The target was the photosystem II reaction center Psb28 protein from Cyanobacteriota.

Target sequence: MTQIPSVQIFKNIPEEISGVSLRRDPSTGTHIAVIRFKTLASIEHFLSFRKSSRNALHLIDTEGEILIMPSGVKMFYGDIDGEELTGVECKLEIDRDDHWERFMRFMHRYAEANGLAYGESEST

Starting binder sequence: MKIYVINMYTGNIYKLLGYDENGYPYPKEPKGSLLAMVDVPDEMEEKEAIKELKKAAPKLKKKLGLNQ

Predicted complex (target, then binder):
Amino acid sequence: MTQIPSVQIFKNIPEEISGVSLRRDPSTGTHIAVIRFKTLASIEHFLSFRKSSRNALHLIDTEGEILIMPSGVKMFYGDIDGEELTGVECKLEIDRDDHWERFMRFMHRYAEANGLAYGESEST
Amino acid sequence: MKIYVINMYTGNIYKLLGYDENGYPYPKEPKGSLLAMVDVPDEMEEKEAIKELKKAAPKLKKKLGLNQ
């Protein structure tokens, strides 16, 4: 029973977004989204399903499925042994406005369904 | 804590060094698909930290399902 909207790296293993930062490069017009996770459910299962190496994000909502390859992924660890995963960041660079608008419809649906607030962080 | 970087595809390991003279990160953040950003205690010397991270990197790759 997989709820939509859903974010998945491995098929049928939903991941939970903990934060999103959005920005636009004013010089190139590229839309940039940094999607953050506190952990990945797929890491807990990697020994059983470690055939994928693409790191693509599957974004699934009522309009269907979007497949996006991150331009960069950072795994944050609080210790040398890698026992304490403290966060994951997926950087998305979206050049086309129509792809960005589709992504934004997904993000609005996801945020509403999951009570997620997002936007660029500002110092108060 | 200090941050070290492991490129999970190349195996390169380096200490994240502040910013250069122009305010840009140094070393420049590599364009890559997967980086491990690892907190290391301040009291651990760089040589020791890299040695320990070299030992840990194969375990991290295995946990993420990465075959070389």

Every structure and every statement about binding here comes from computational prediction, not from measurement.

The first variant, Y26I+A49V, was predicted to improve binding. Binder position 26, on a strand, made no steady contact with the target as either tyrosine or isoleucine. In the binder's helix, A49 had likewise made none, whereas the larger valine just reached the target's loop residue I80. Farther along the binder, G65 gained a backbone hydrogen bond to target S48, and L66 packed on target F49. These small additions may explain the gain, although neither substitution was tested alone. The variant became the template, the design on which further substitutions were made.

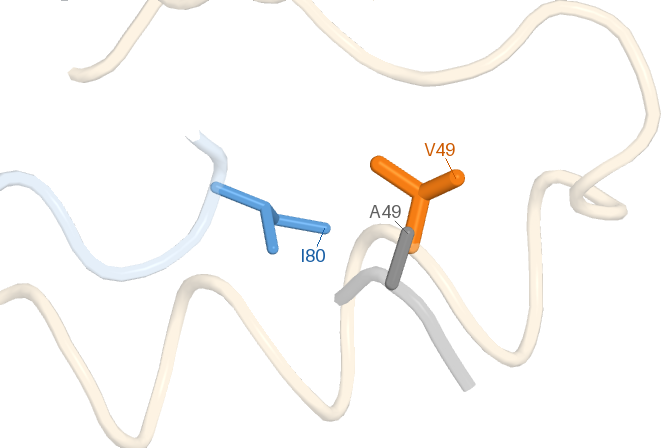
A49V is shown beside target I80, with the old side chain in gray, the new one in orange and target residues in blue. Throughout, dashed lines are the polar contacts of just the one model drawn; the discussion ignores those that don't recur across predictions.

Computed binding went down with M44Q+L60M+L64M. The binder's loop residue M44 had packed on target I80, which the polar glutamine only grazed. In the helix, M60 kept the leucine's contacts with target Y77 and G82. L64, however, had packed on target I43, F49 and M75 and formed a backbone hydrogen bond with F49, and methionine retained only the M75 contact. Thinner packing at two separate nonpolar sites was the likely cost, and the template was kept.

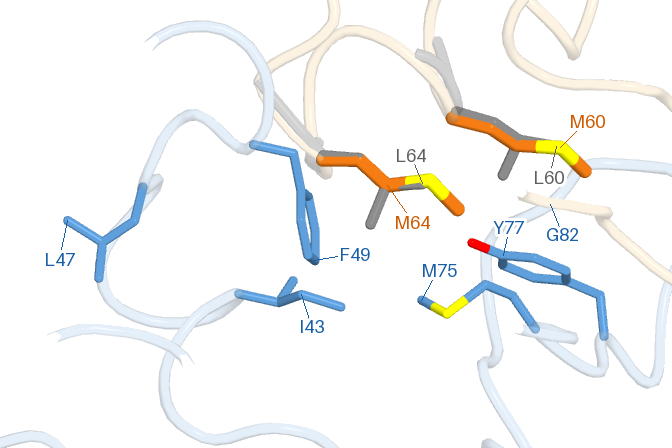
L64M and L60M are shown with target I43, L47, F49, M75, Y77 and G82.

V49M+N67D also ranked lower than the template. The longer methionine packed against target I80 more fully than valine had, while aspartate gave up the loop asparagine's faint contact with target R50. Meanwhile, binder V38, D39 and V40 lost their packing on target Y77, G78 and I80, respectively. Closer contact from the helix may have come at the expense of the neighboring strand.

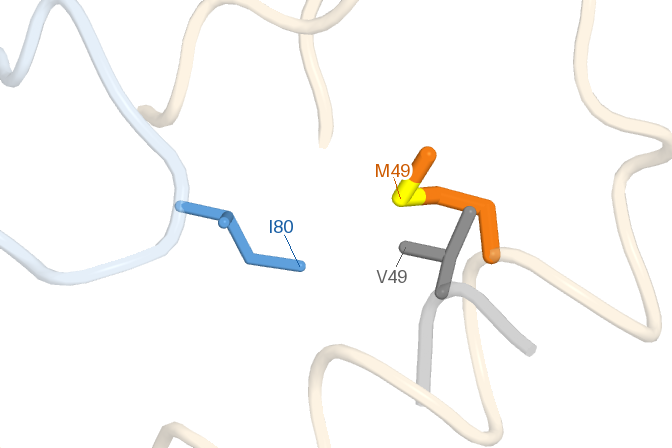
V49M is shown with target I80.

With L64R+N67S, computed binding fell sharply. Arginine abandoned all of the leucine's contacts with target I43, F49 and M75 and merely brushed E83, and S67 made no steady contact. The contacts of binder G65 and L66 disappeared too. A charged side chain is costly to bury among hydrocarbon and sulfur groups, so the arginine probably could not occupy the leucine's place.

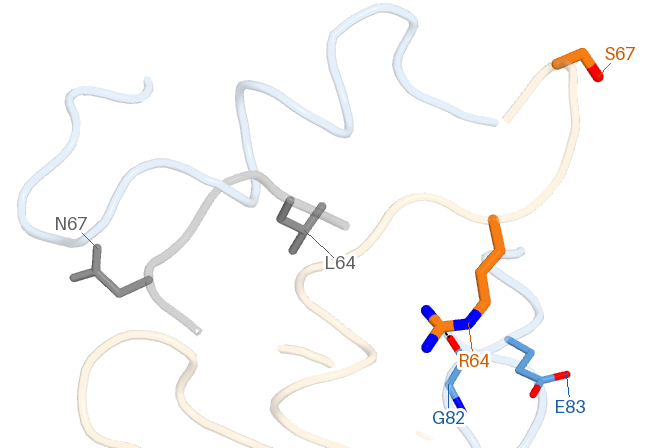
L64R and N67S are shown near target G82 and E83, with the old binder laid onto the new pose.

Y9D+K31P+L35S was predicted to impair binding severely. The binder's loop residue Y9 had hydrogen-bonded to the backbone of target F49 and packed on K51, and the short aspartate did neither. Proline at 31 removed a salt bridge to target E93 and only skimmed S71. S35 preserved the strand's hydrogen bonds to target V73 and M75, which are made by the backbone and need no particular side chain. Binder N22 also lost its hold on target D25 and I32. Strand pairing alone evidently could not make up for these losses around it.

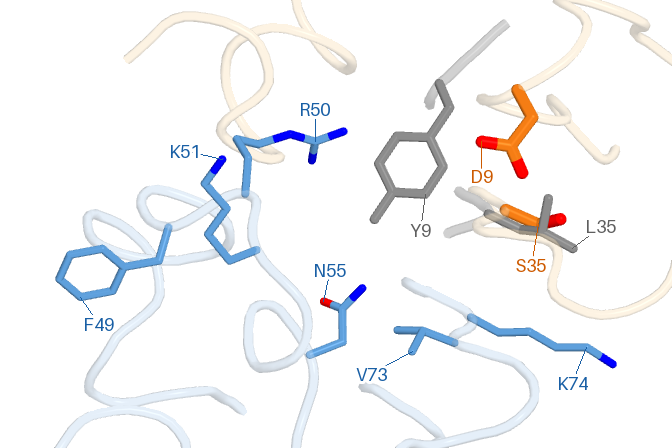
L35S and Y9D are shown with target F49, R50, K51, N55, V73 and K74.

The variant Y19F+V38K+D39T ranked far lower. F19 kept just one of the tyrosine's two marginal contacts, that with target K74. On the pairing strand, K38 still packed on target Y77 and added packing on I80 and hydrogen bonds to the backbone of D79, I80 and G82. T39 kept the aspartate's contacts and added a hydrogen bond to the backbone of Y77. Binder K59 lost its salt bridge to target E83, but the contacts do not readily explain so large a decline. One possibility is that the new bonds did not repay the cost of stripping water from the lysine.

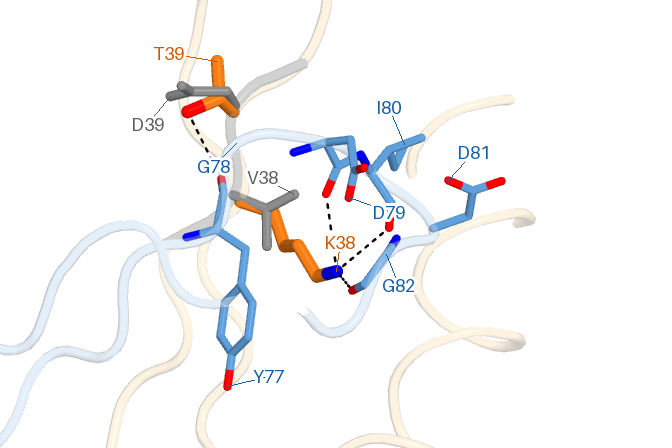
V38K and D39T are shown with the target segment from Y77 to G82.

G23L+L34Q caused a steep drop in computed binding and left no reliable model of the complex. Binder G23 had lain close to target R23, K74 and K91, where a leucine may not have had room. L34, on the pairing strand, had packed on target V73 and M75, a nonpolar surface poorly suited to an amide. Either substitution could have been responsible.

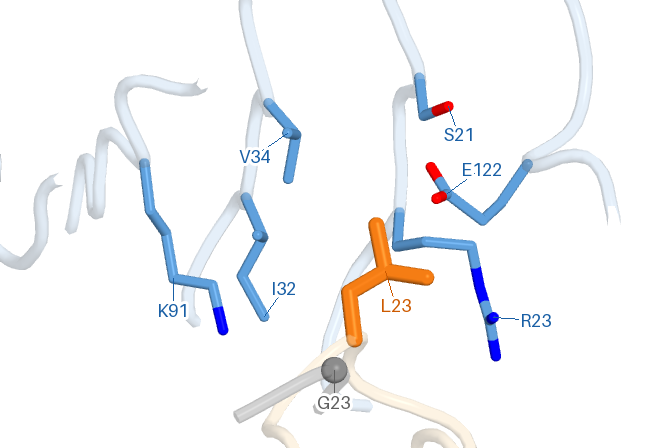
G23L is shown with target S21, R23, I32, V34, K91 and E122.

L35F+K59E was predicted to weaken binding. F35 maintained the backbone bonds to target V73 and M75 and added packing on K74. Reversing the charge at helix position 59, however, removed the salt bridge to target E83. The binder also shifted, and its N22 traded contacts with target D25 for ones with R23 and P26. An acid probably suited this acidic target loop poorly, though the phenylalanine may have contributed to the shift.

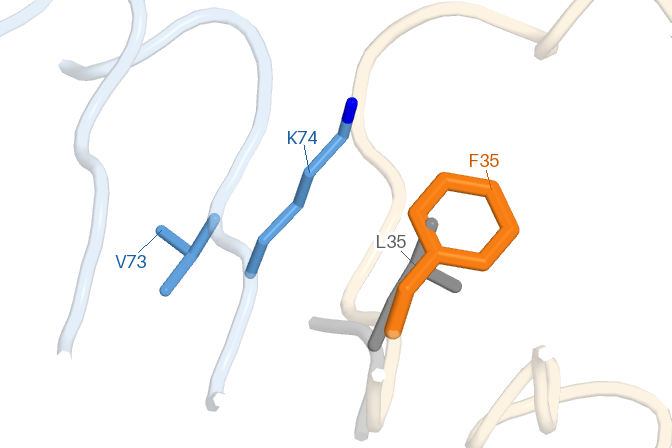
L35F is shown with target V73 and K74.

K31Q+L34K ranked much lower, and its placement on the target could not be predicted with confidence. Glutamine lacked the charge that binder K31 had used to pair with target E93, and lysine put a charge where L34 had rested on target V73 and M75. This was the second polar replacement of L34 to coincide with an unreliable complex, which suggested a need for a nonpolar side chain there.

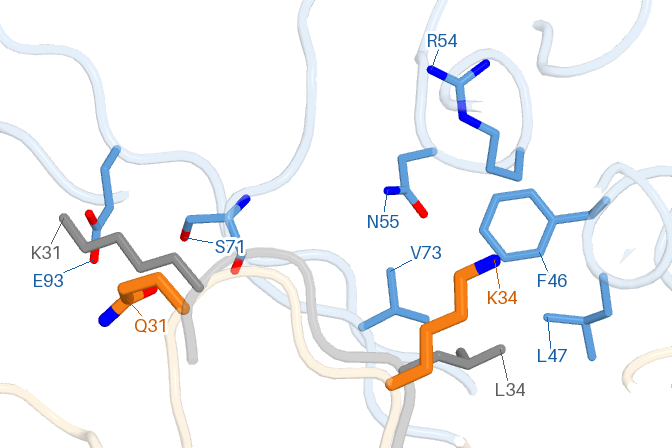
L34K and K31Q are shown with target F46, L47, R54, N55, S71, V73 and E93.

Computed binding was essentially unchanged by Y24L+S33V+L34W. Tryptophan kept the leucine's packing on target V73 and M75 and extended it to F46, and V33 retained the serine's backbone bond with V73. In contrast, L24 lost the tyrosine's hydrogen bonds to target S71 and E93 and its packing on K91 and E93. Binder E29 gained a salt bridge to target K74, while N22 lost contact with D25. Gains and losses may have canceled, and the template stayed as it was.

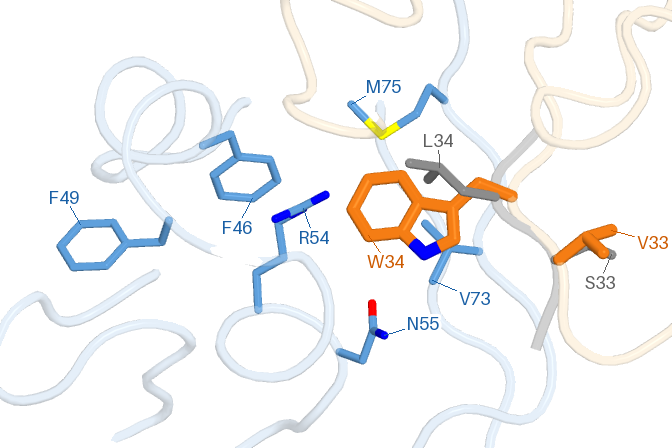
L34W and S33V are shown with target F46, F49, R54, N55, V73 and M75.

K31D+S33R+L64V lowered computed binding. D31 could not replace the lysine's salt bridge to target E93, although R33 kept the backbone bond with V73. V64 made no steady contact at all. Valine is nonpolar but shorter than leucine and less favorable in a helix, so reaching target I43 and M75 seemed to require suitable size and shape as well.

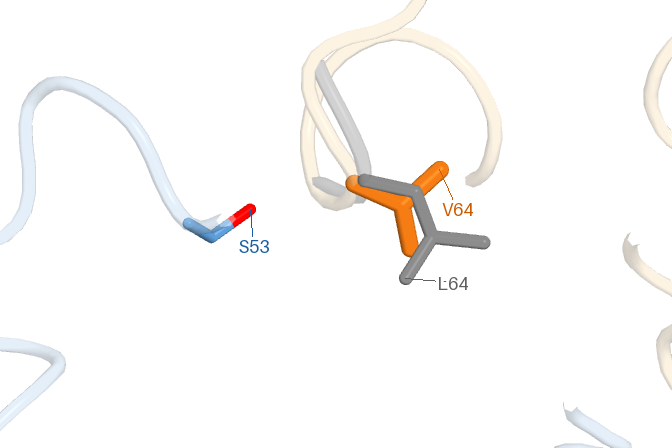
L64V is shown near target S53, with the old binder laid onto the new pose.

Computed binding went up with K2R+P25V+L64F. Neither lysine nor arginine at binder position 2 contacted the target steadily, and V25, like the proline, only grazed target K74. F64 kept the packing on target I43 and M75 and exchanged the leucine's contacts with F49 for packing on F46. Binder G23 gained a backbone hydrogen bond to target K74 and V38 gained packing on I80, while G65 and L66 lost their contacts. A broad aromatic ring plausibly fitted this nonpolar patch better, but the gain belonged to the three substitutions together. This variant became the new template.

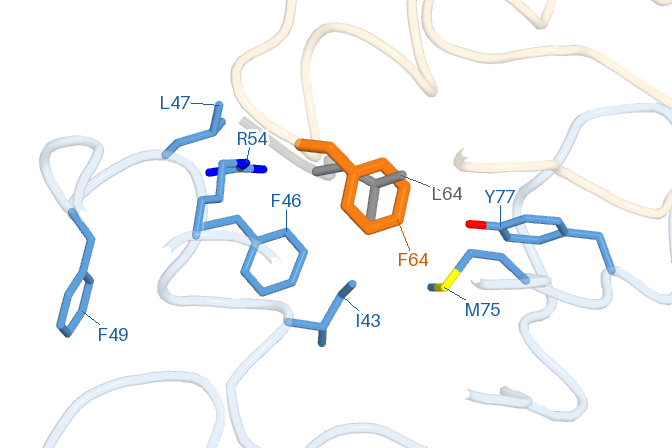
L64F is shown with target I43, F46, L47, F49, R54, M75 and Y77.

Against that template, E21K+M37F ranked far lower. The binder's loop residue E21 had made a backbone hydrogen bond to target R23 while sitting near the like-charged D25. Lysine removed that repulsion but lost the bond and scarcely reached R23, itself positively charged. F37 kept the strand pairing and the packing on target K74 and F76, but not the methionine's packing on M75. A rigid ring may have fitted less well than a flexible chain, though these modest changes only partly account for the size of the drop.

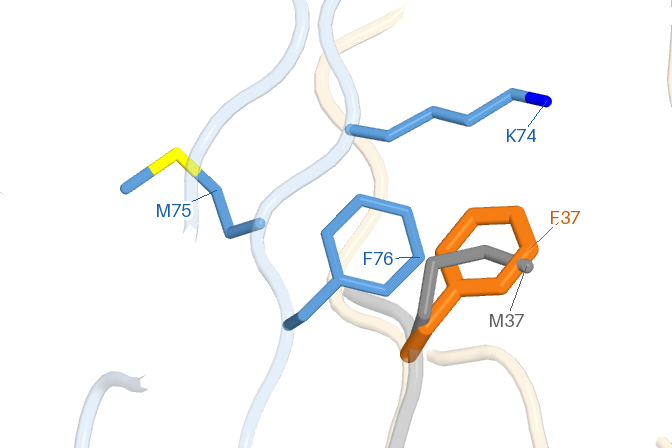
M37F is shown with target K74, M75 and F76.

L34F+L60Y was predicted to impair binding. F34 packed on target V73 and M75 as leucine had. Y60 kept the contacts with target Y77 and G82, added packing on I80 and D81, and hydrogen-bonded to the backbone of D79, I80 and G82. Binder A56 lost its packing on target D81, so the bulkier tyrosine may have disturbed how the helix sat against this loop.

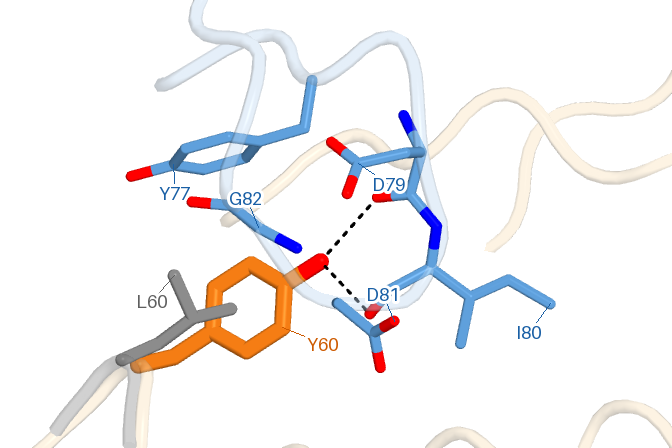
L60Y is shown with target Y77, D79, I80, D81 and G82.

G23E+Y24W+K63Y sent computed binding far down, and no dependable bound arrangement emerged. In the template, binder G23 hydrogen-bonded through its backbone to target K74, Y24 hydrogen-bonded to S71 and E93, and K63 formed a salt bridge with E83. The substitutions added bulk at the first site, removed the hydroxyl at the second and removed the charge at the third. Both replacements of G23 had accompanied an unreliable complex, consistent with a tight fit there, although neither was made alone.

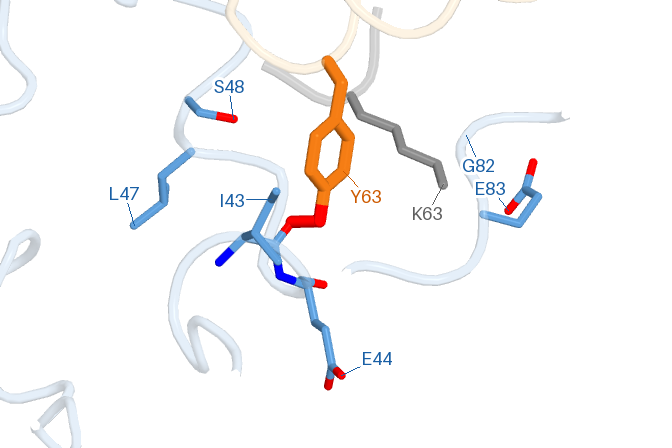
K63Y is shown with target I43, E44, L47, S48, G82 and E83.

Y24F+E52R+L60Y ranked below the template. In the binder's helix, R52 still packed on target I80 and turned a like-charge approach to D81 into a salt bridge. F24 packed on target K91 and E93 but, lacking the hydroxyl, lost the hydrogen bonds to S71 and E93. Y60 again bonded to the backbone of the target loop, and binder A56 again lost contact with D81. Both variants containing L60Y thus ranked lower despite its added bonds, hinting that leucine fitted better.

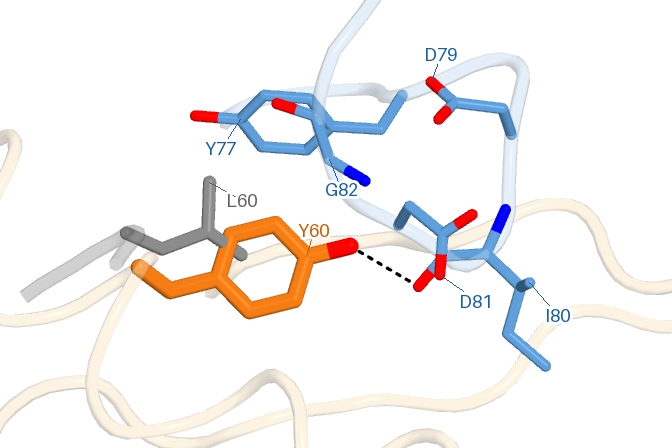
L60Y is shown in this variant with target Y77, D79, I80, D81 and G82.

E21Q+N22R+V40K was predicted to impair binding greatly, leaving the binder's position uncertain. Glutamine removed the charge from E21, whose backbone had bonded to target R23. Binder N22 had hydrogen-bonded to target D25, packed on D25 and I32, and made a backbone bond to K91, a compact arrangement that a long arginine might not reproduce. V40K put a charge where valine had packed on target I80. The separate effects could not be distinguished.

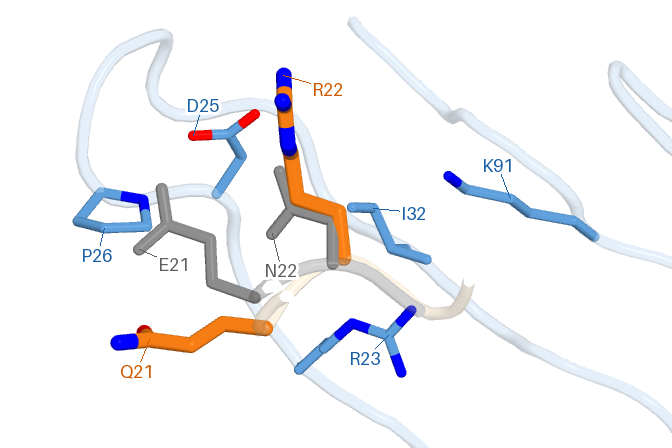
N22R and E21Q are shown with target R23, D25, P26, I32 and K91.

The best design overall was therefore the template carrying Y26I+A49V and K2R+P25V+L64F. It ranked far higher than the starting binder, and its interface was predicted with confidence.

Final binder sequence: MRIYVINMYTGNIYKLLGYDENGYVIPKEPKGSLLAMVDVPDEMEEKEVIKELKKAAPKLKKKFGLNQ

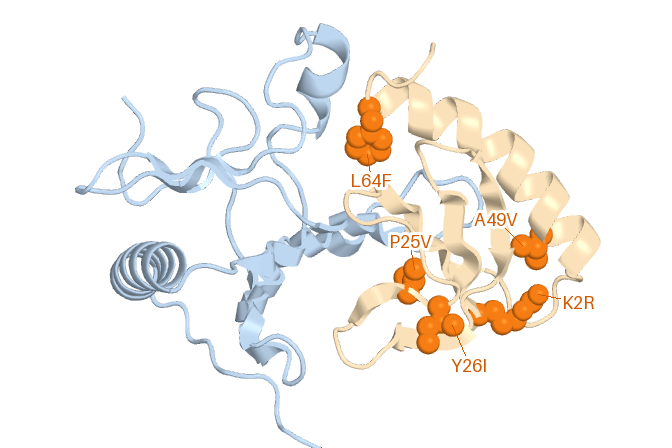
The whole final complex is shown with the target in pale blue, the binder in pale orange and the side chains that differ from the start as orange spheres.

The predictions favored a binder whose residues 32 to 39 paired through their backbone with target S71, V73, M75 and Y77, with nonpolar side chains packed alongside. Position 34 suited leucine against target V73 and M75, and tryptophan was tolerated in one combination. Position 64 suited a large nonpolar residue against target I43, F46 and M75, with phenylalanine in the best design. M37 covered target K74, M75 and F76, L60 rested on Y77, and V38, V40, M44 and L53 surrounded I80.

Around this core, the favored design kept lysine at 31 for target E93, lysines at 59 and 63 for E83, and a compact N22, G23 and Y24 segment contacting D25, K74, K91, S71 and E93. Because substitutions always came in groups, the cautions are inferences. The predictions argued against polar or charged residues at 34, a charged or short residue at 64, added bulk at 23 or 60, and removal of the lysine salt bridges. Extra hydrogen bonds to the target loop around I80 did not by themselves signal better predicted binding.